Researcher: How does a binder grip an exposed strand, whose backbone offers hydrogen bonds, when the helices beside it mix greasy and positively charged side chains? That is the problem posed by our target, an antitoxin from Coriobacteriales, possibly one domain of it.

Target: MAMSDAQKRAVAKYRKNNVKTVAVAFYPGDADLLGWLGEQQNKTGYIKRLIREDMERRAGDAGTGEDA

Starting minibinder: GFSADDLAEIADIGRDMVEEARRILEEEPGATVFALSTFRMAVDGSDVLRDFSADMLLDRNGEPLVNVYDENDNLVAIFDARNGRFYFPSELPQ

Co-folded model of the target and the binder:
């Protein structure tokens, strides 16, 4: 069934709300970082792990800092 | 598996990722763009939403290959945006 214009707008709005995208540009000066990322078999999994580790570290630091 | 409608939706997401990366590369032609998208889909006629992700690493001359992962970060498809073609794990080297 061909989509009407209203259906096309609804799909576009749904996709905008459903799809979340992050993009990072690596410049020639970032060649070491790009090379390191390129060696990871699952880049998404690697990045998610690093973000989680940083989140957990900062949560601990915030609690410690408040005691000061 | 994915239905034909599921693959069409994933292809649209992949094309959007490539378009965004190429827009960045027009402004910064020496760059390499890493893009990561997350999305939810009910696949293969199911009405239960599953979590998926896609990533891509693209420079000015590179092939626009989009990797698609399931909720456990297993590779489940690769979309070649240049040719509109999918590759599945059974077709790929280990």
């Amino acid at each position: 069934m061909a989509m009407s214009d209203a259906q096309k707008r609804a799909v576009a709005k749904y996709r905008k709300n459903n799809v979340k995208t992050v993009a990072v540009a690596f410049y020639p000066g970032d060649a070491d970082l790009l090379g390191w990322l390129g060696e990871q078999q699952n880049k998404t999994g690697y990045i998610k792990r690093l973000i989680r580790e940083d989140m957990e570290r900062r949560a601990g630091d915030a609690g410690t800092g408040e005691d000061a | 598996g994915f239905s034909a409608d599921d693959l069409a939706e994933i292809a649209d997401i992949g094309r959007d990722m490539v378009e965004e990366a190429r827009r960045i590369l027009e402004e910064e032609p020496g760059a390499t763009v890493f893009a990561l998208s997350t999305f939810r889909m009910a696949v293969d006629g199911s009405d239960v939403l599953r979590d998926f992700s896609a990533d891509m690493l693209l420079d000015r001359n590179g092939e626009p290959l989009v990797n698609v992962y399931d909720e456990n970060d297993n590779l489940v498809a690769i979309f070649d945006a240049r040719n509109g073609r999918f590759y599945f794990p059974s077709e790929l080297p280990q």

Modeller: The binder pairs its first strand with the target's strand and rests side chains on either side. All structures here are computed, and every verdict on binding is a prediction rather than a measurement. Each step swaps binder residues in the template, the best design so far.

Researcher: What happens with Glu28 to Ile and Phe34 to Gln?

Modeller: Predicted binding is greatly reduced. Glu28 lay against target Tyr27, and Phe34 nestled among target Phe26, Leu37, Lys43 and Ile47. A polar amide probably suits that greasy pocket poorly, but the variant has no reliable bound structure to inspect.

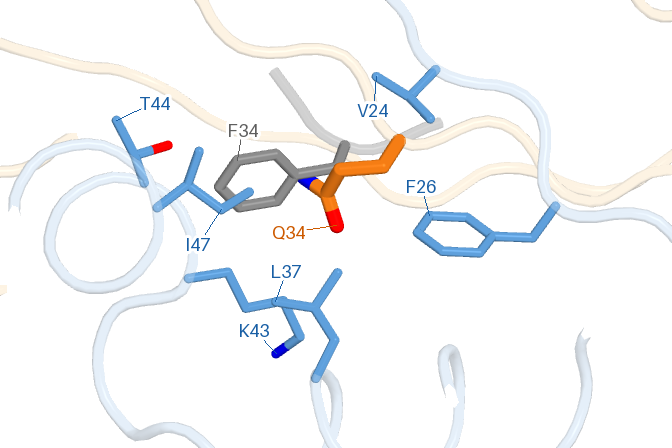
Phe34 to Gln near target Phe26, Leu37 and Ile47, with the old side chain gray, the new one orange and target residues blue. Throughout, dashed lines are the polar contacts of just the one model drawn; the text counts only contacts that most of the models share.

Researcher: And Phe34 to Tyr with Leu36 to Asp?

Modeller: Predicted binding is reduced. Tyr34 keeps the pocket contacts, and both new strand residues hydrogen-bond to target Thr44, while binder Arg40 loses its bond to target Asn18. Partly burying a charge where leucine sat may cost more than the new bonds repay.

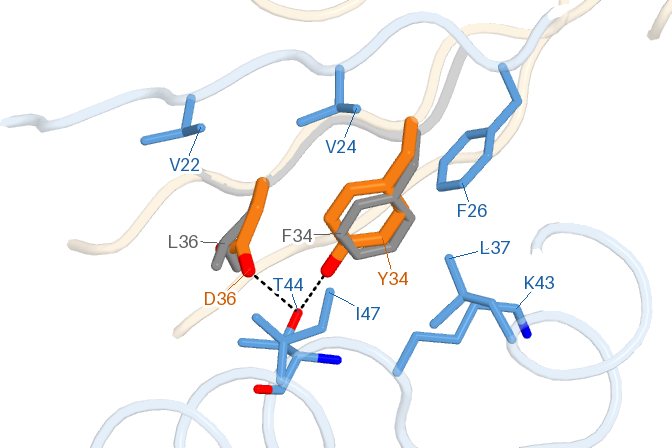
Phe34 to Tyr and Leu36 to Asp near target Val22, Thr44 and Ile47.

Researcher: Asp55 to Ser and Asp73 to Lys?

Modeller: They sharply reduce predicted binding, leaving no trustworthy pose. Asp55, on the second strand, hydrogen-bonded to target Thr44, and loop residue Asp73 formed a salt bridge with target Lys48. Serine may fall short, or lysine may be repelled.

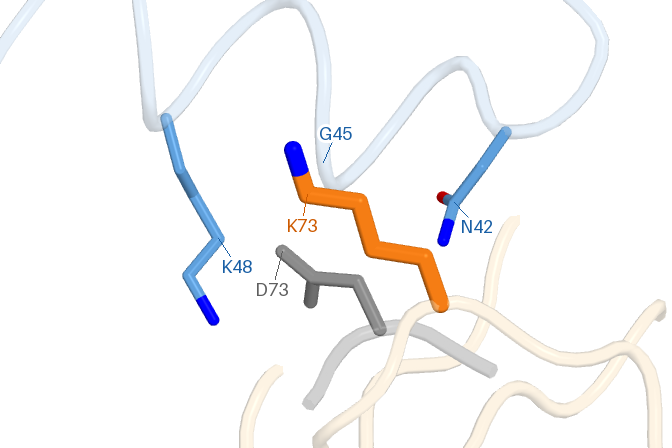
Asp73 to Lys beside target Asn42, Gly45 and Lys48.

Researcher: What about Ile13 to Trp and Asp73 to Gln?

Modeller: That pair reduces predicted binding. Trp13, in the first helix, still meets target Val19. Gln73 trades the salt bridge for contact with target Gly45. Binder Asp12 and Thr38 lose their links to target Arg15 and Lys20, perhaps because the bulky indole shifts that end.

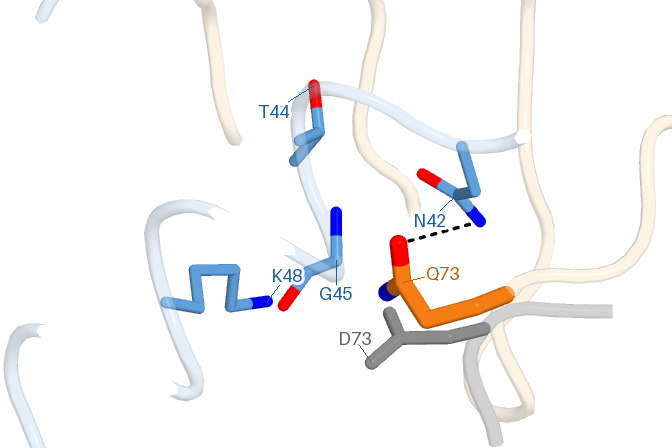
Asp73 to Gln beside target Asn42, Gly45 and Lys48.

Researcher: Glu28 to Leu with Asp55 to Tyr?

Modeller: Predicted binding is reduced. Leu28 stays against target Tyr27, but Tyr55 gives up the hydrogen bonds to target Thr44 and leans on target Lys43, which binder Phe34 no longer contacts. Binder Leu57 also leaves target Leu34, so the ring may crowd its neighbours.

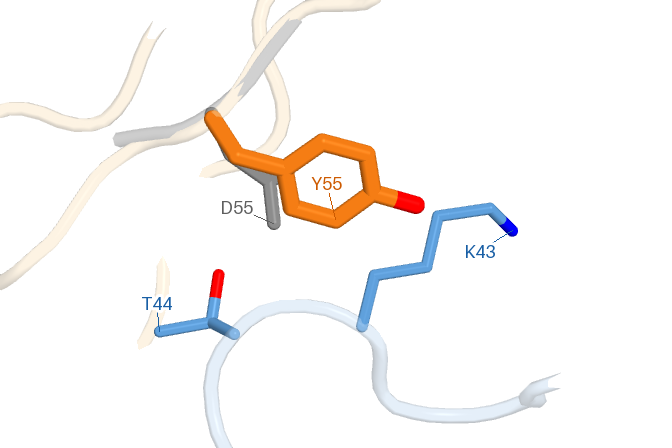
Asp55 to Tyr with target Lys43 and Thr44.

Researcher: How do Phe34 to Ile and Arg40 to Ser fare?

Modeller: They reduce predicted binding. Ile34 remains in the pocket but misses target Ile47, and Ser40 lacks arginine's backbone bond to target Asn18. Either loss could matter, and new packing elsewhere apparently doesn't compensate.

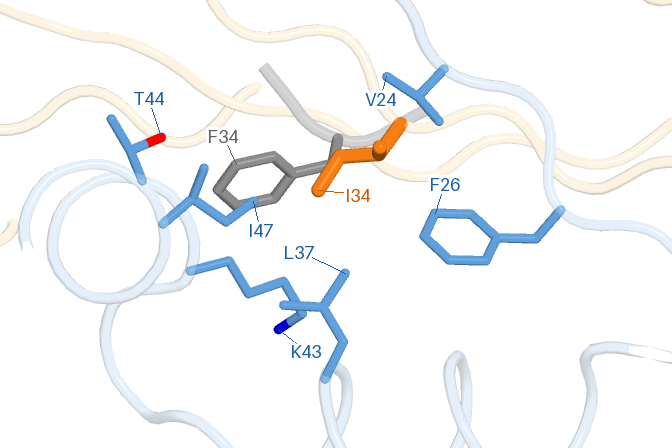
Phe34 to Ile among target Val24, Phe26, Leu37 and Ile47.

Researcher: Suppose two side chains trade places: Phe34 to Leu and Leu36 to Phe.

Modeller: Predicted binding is reduced. Their backbone pairing survives, but Leu34 reaches neither target Leu37 nor Ile47, and Phe36 rests on target Val22 instead of Thr44. Where the ring sits seems to matter, since overall greasiness is the same.

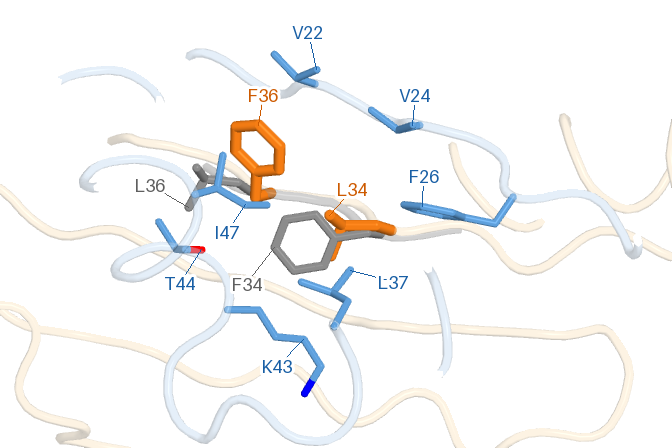
Phe34 to Leu and Leu36 to Phe near target Val22, Leu37 and Ile47.

Researcher: Phe34 to Arg and Leu36 to Ala?

Modeller: Predicted binding is severely reduced, and no dependable complex emerges. Arginine would bring positive charge into a greasy pocket beside target Lys43, while alanine would remove most of the side chain that covered target Thr44. Both are plausible causes.

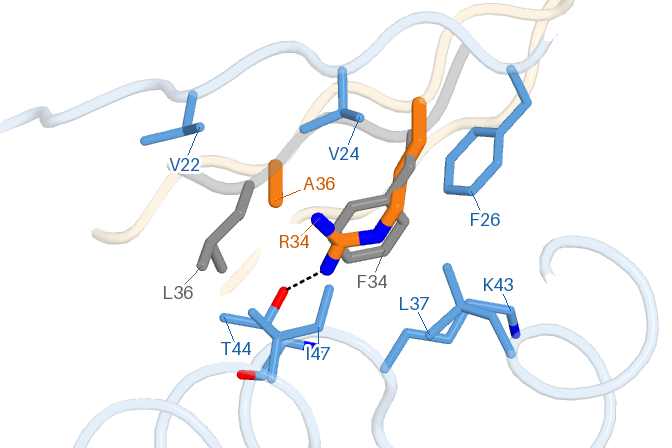
Phe34 to Arg and Leu36 to Ala near target Leu37, Lys43 and Thr44.

Researcher: What comes of Ala35 to Ser and Asp73 to Val?

Modeller: Predicted binding is improved, and both enter the template. Ser35, like alanine, only grazes target Val22 and Ala23. Val73 keeps the backbone bond to target Asn42 and exchanges the salt bridge for packing against target Thr44. Covering threonine's methyl group may be worth more than an exposed ion pair, though neither swap is isolated.

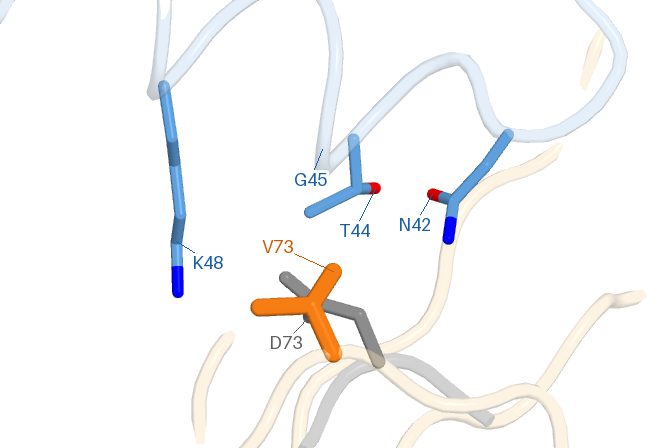
Asp73 to Val beside target Asn42, Thr44 and Lys48.

Researcher: And Gly30 to Asp with Val33 to Leu?

Modeller: Together they improve predicted binding and are carried forward. Both old residues hardly reached the target. Now Asp30, in the loop before the strand, lies against target Pro28, and the longer Leu33 reaches target Ala25, plausibly widening the packed surface.

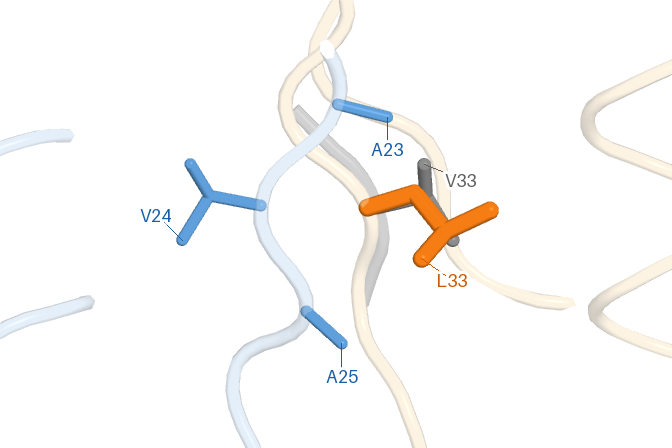
Val33 to Leu opposite target Ala23, Val24 and Ala25.

Researcher: What if we take Leu33 to Val and Val73 to Asp, their original identities?

Modeller: Predicted binding is reduced. Val33 withdraws from target Ala25, and Asp73 regains target Lys48 but leaves Thr44. Since binder Asp30 and Ser35 remain, at least one of Leu33 and Val73 appears to contribute, and the template keeps both.

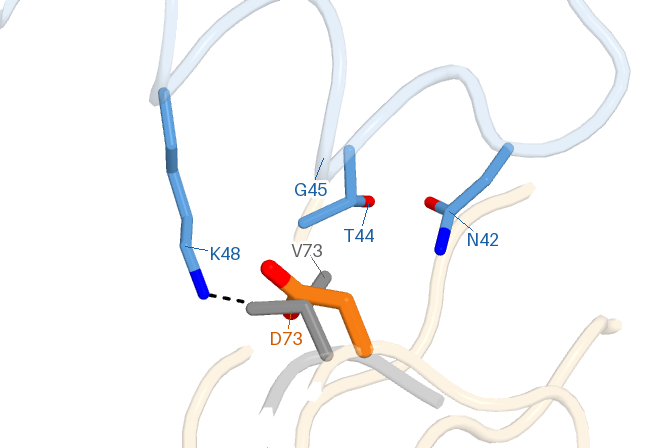
Val73 to Asp beside target Thr44, Gly45 and Lys48.

Researcher: Ser37 to Asn and Thr38 to Gln?

Modeller: Here predicted binding is greatly reduced. Asn37 retains serine's hydrogen bond to target Thr21 and adds one to target Lys20, but Gln38 loses the backbone pairing with that lysine. This end of the paired strands may be fraying.

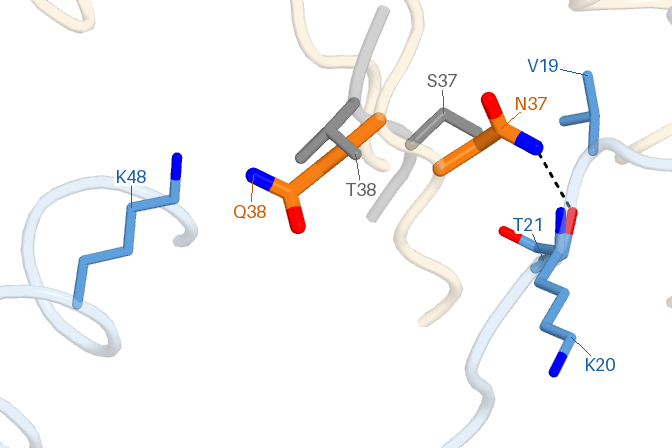
Ser37 to Asn and Thr38 to Gln along target Val19, Lys20 and Thr21.

Researcher: How about Phe39 to Asn with Asp55 to Met?

Modeller: They strongly reduce predicted binding. Asn39 still touches target Val19, though with a smaller, polar group. Met55 resembles the earlier tyrosine, losing the bonds to target Thr44 and taking over target Lys43 from binder Phe34. That repetition suggests a short hydrogen-bond acceptor suits position 55.

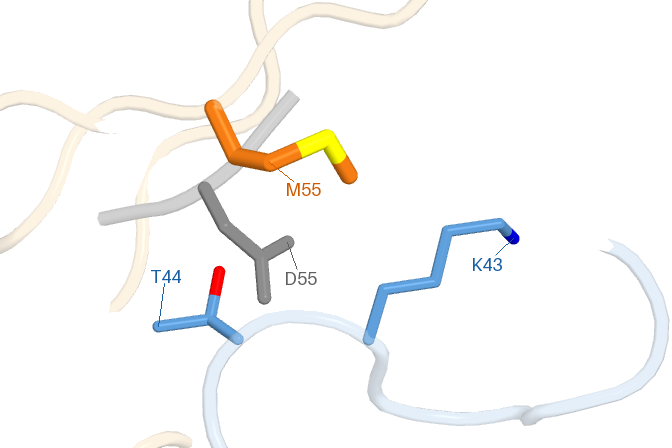
Asp55 to Met with target Lys43 and Thr44.

Researcher: Phe34 to Tyr again, now with Leu36 to Met?

Modeller: Predicted binding is essentially unchanged, so the template stays. Tyr34 fills the pocket and bonds to target Thr44, while Met36 preserves leucine's contacts. This points toward Asp36 as the trouble in the earlier pairing, although the template has changed since.

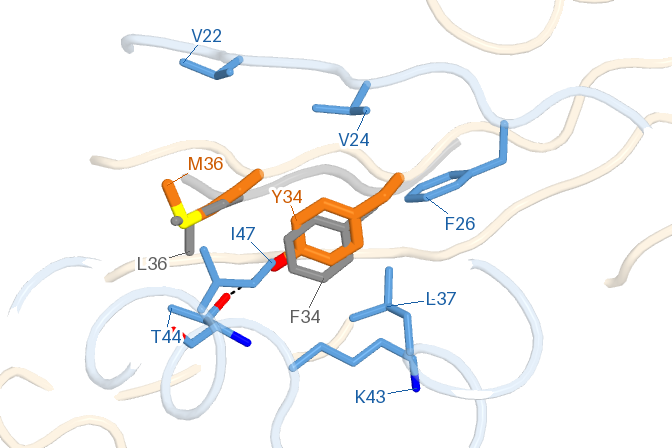
Phe34 to Tyr and Leu36 to Met near target Leu37, Thr44 and Ile47.

Researcher: What do Ser35 to Met and Tyr69 to Arg do?

Modeller: They improve predicted binding and join the template. Met35 reaches target Ala23, which serine only brushed. On the third strand, Tyr69 lay against target Asn42 and Thr44; Arg69 keeps only the asparagine contact but adds a hydrogen bond there. Binder Leu36 gains target Val22, while binder Asp55 loses one bond to target Thr44. Either swap could be responsible.

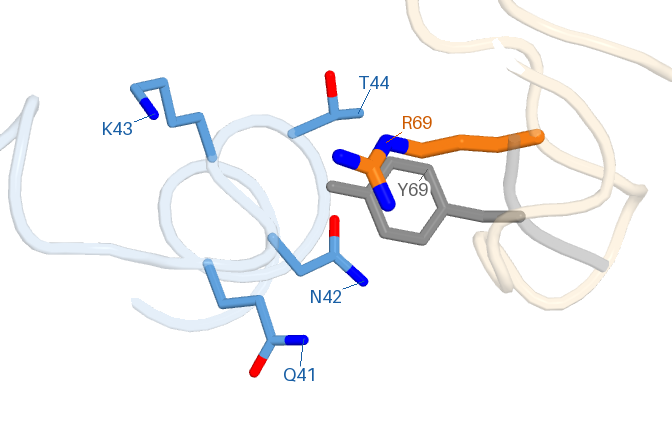
Tyr69 to Arg near target Gln41, Asn42 and Thr44.

Researcher: Asp6 to Glu and Ser37 to Glu?

Modeller: Predicted binding is sharply reduced. Helix position 6 has little contact either way. Glu37 lies against target Val19 and Thr21 but loses serine's hydrogen bond, making it the likelier culprit, perhaps because its charge lacks a partner.

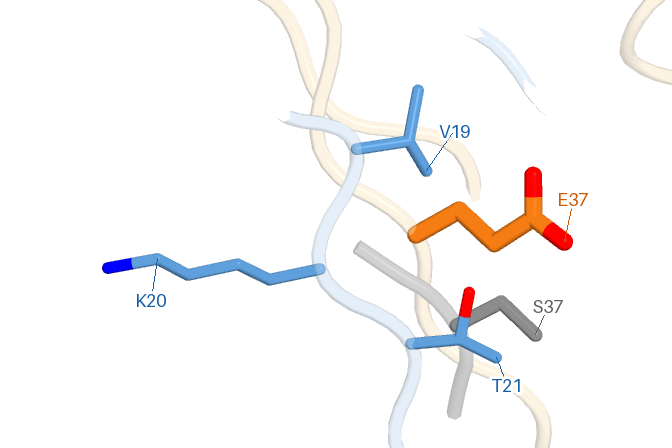
Ser37 to Glu opposite target Val19, Lys20 and Thr21.

Researcher: And Phe39 to Trp with Ala42 to Tyr?

Modeller: They leave predicted binding about unchanged and aren't kept. Trp39 covers target Asn18 as well as Val19, whereas loop residue Tyr42 loses alanine's backbone bond to target Arg15. Gain and loss may cancel.

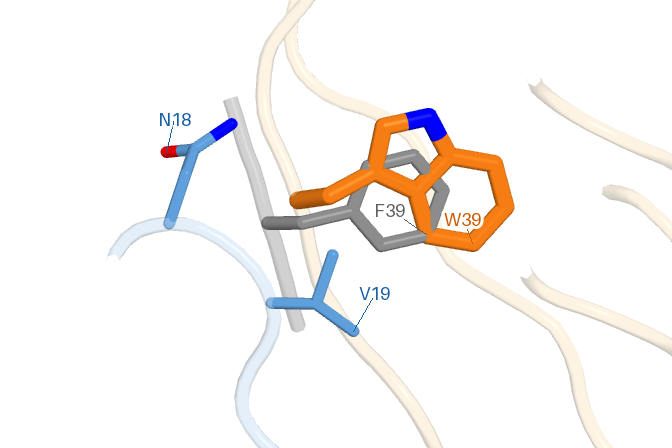
Phe39 to Trp beside target Asn18 and Val19.

Researcher: Asp5 to Tyr and Asp12 to Glu?

Modeller: Predicted binding is practically unchanged, and the template stands. Tyr5 replaces a salt bridge to target Lys8 with packing against target Tyr14. Asp12 only skimmed target Lys16, and Glu12 finds no lasting partner. These helix positions seem tolerant.

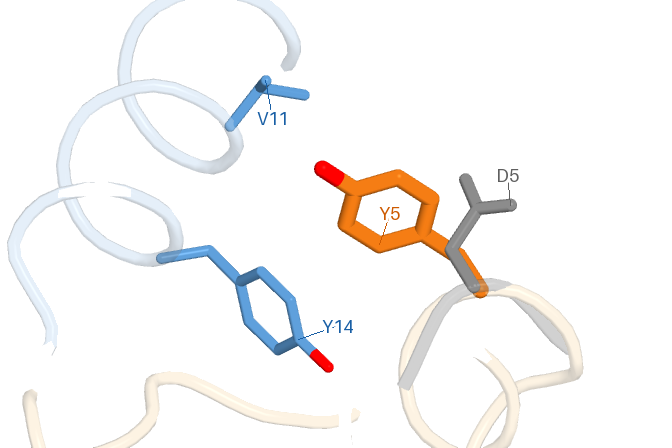
Asp5 to Tyr near target Val11 and Tyr14, with the old binder overlaid on the new pose.

Researcher: What about Phe39 to His and Leu57 to Met?

Modeller: Predicted binding is reduced. The more polar His39 nearly loses target Val19. On the second strand, Met57 shifts from target Leu34 to Leu37, which binder Phe34 stops touching, and binder Leu36 loses target Val22. Packing may suffer at both sites.

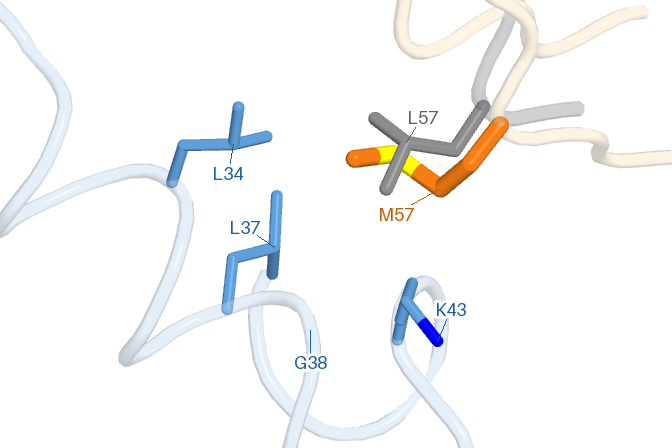
Leu57 to Met among target Leu34, Leu37 and Lys43.

Researcher: Which design is best overall?

Modeller: The template carrying Asp30, Leu33, Met35, Arg69 and Val73. Its predicted binding is greatly improved over the start, and its interface is modelled with confidence.

Final sequence: GFSADDLAEIADIGRDMVEEARRILEEEPDATLFMLSTFRMAVDGSDVLRDFSADMLLDRNGEPLVNVRDENVNLVAIFDARNGRFYFPSELPQ

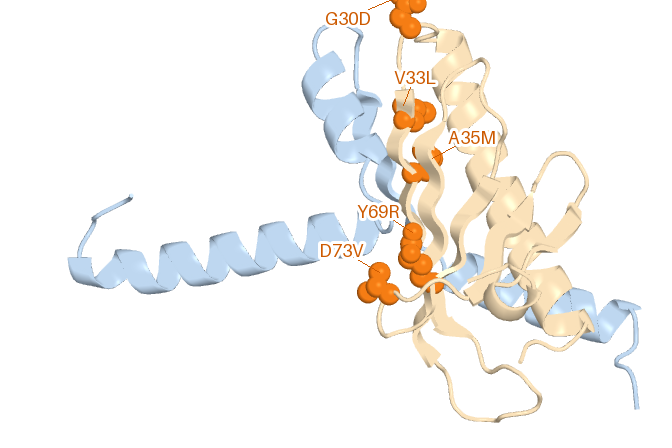
The final complex, with the target pale blue, the binder pale orange and side chains that differ from the start as orange spheres.

Researcher: So what does this target want from a binder?

Modeller: The predictions favor a strand whose positions 32, 34, 36 and 38 pair with the backbone of target Phe26, Val24, Val22 and Lys20. Along it, they favor an aromatic ring at 34 for the pocket around target Leu37 and Ile47, leucine or methionine at 36, a small hydrogen-bonding residue at 37 and a greasy ring at 39. Longer nonpolar side chains at 33 and 35 reach the target's alanines.

Around the strand, the favored design sets Asp30 against target Pro28, Asp55 and Val73 against target Thr44, and Arg69 against target Asn42. Since swaps come in pairs, each preference is an inference. The predictions argue against nonaromatic residues at 34, acids at 36 or 37, bulk at 55, and anything that unzips the paired strands.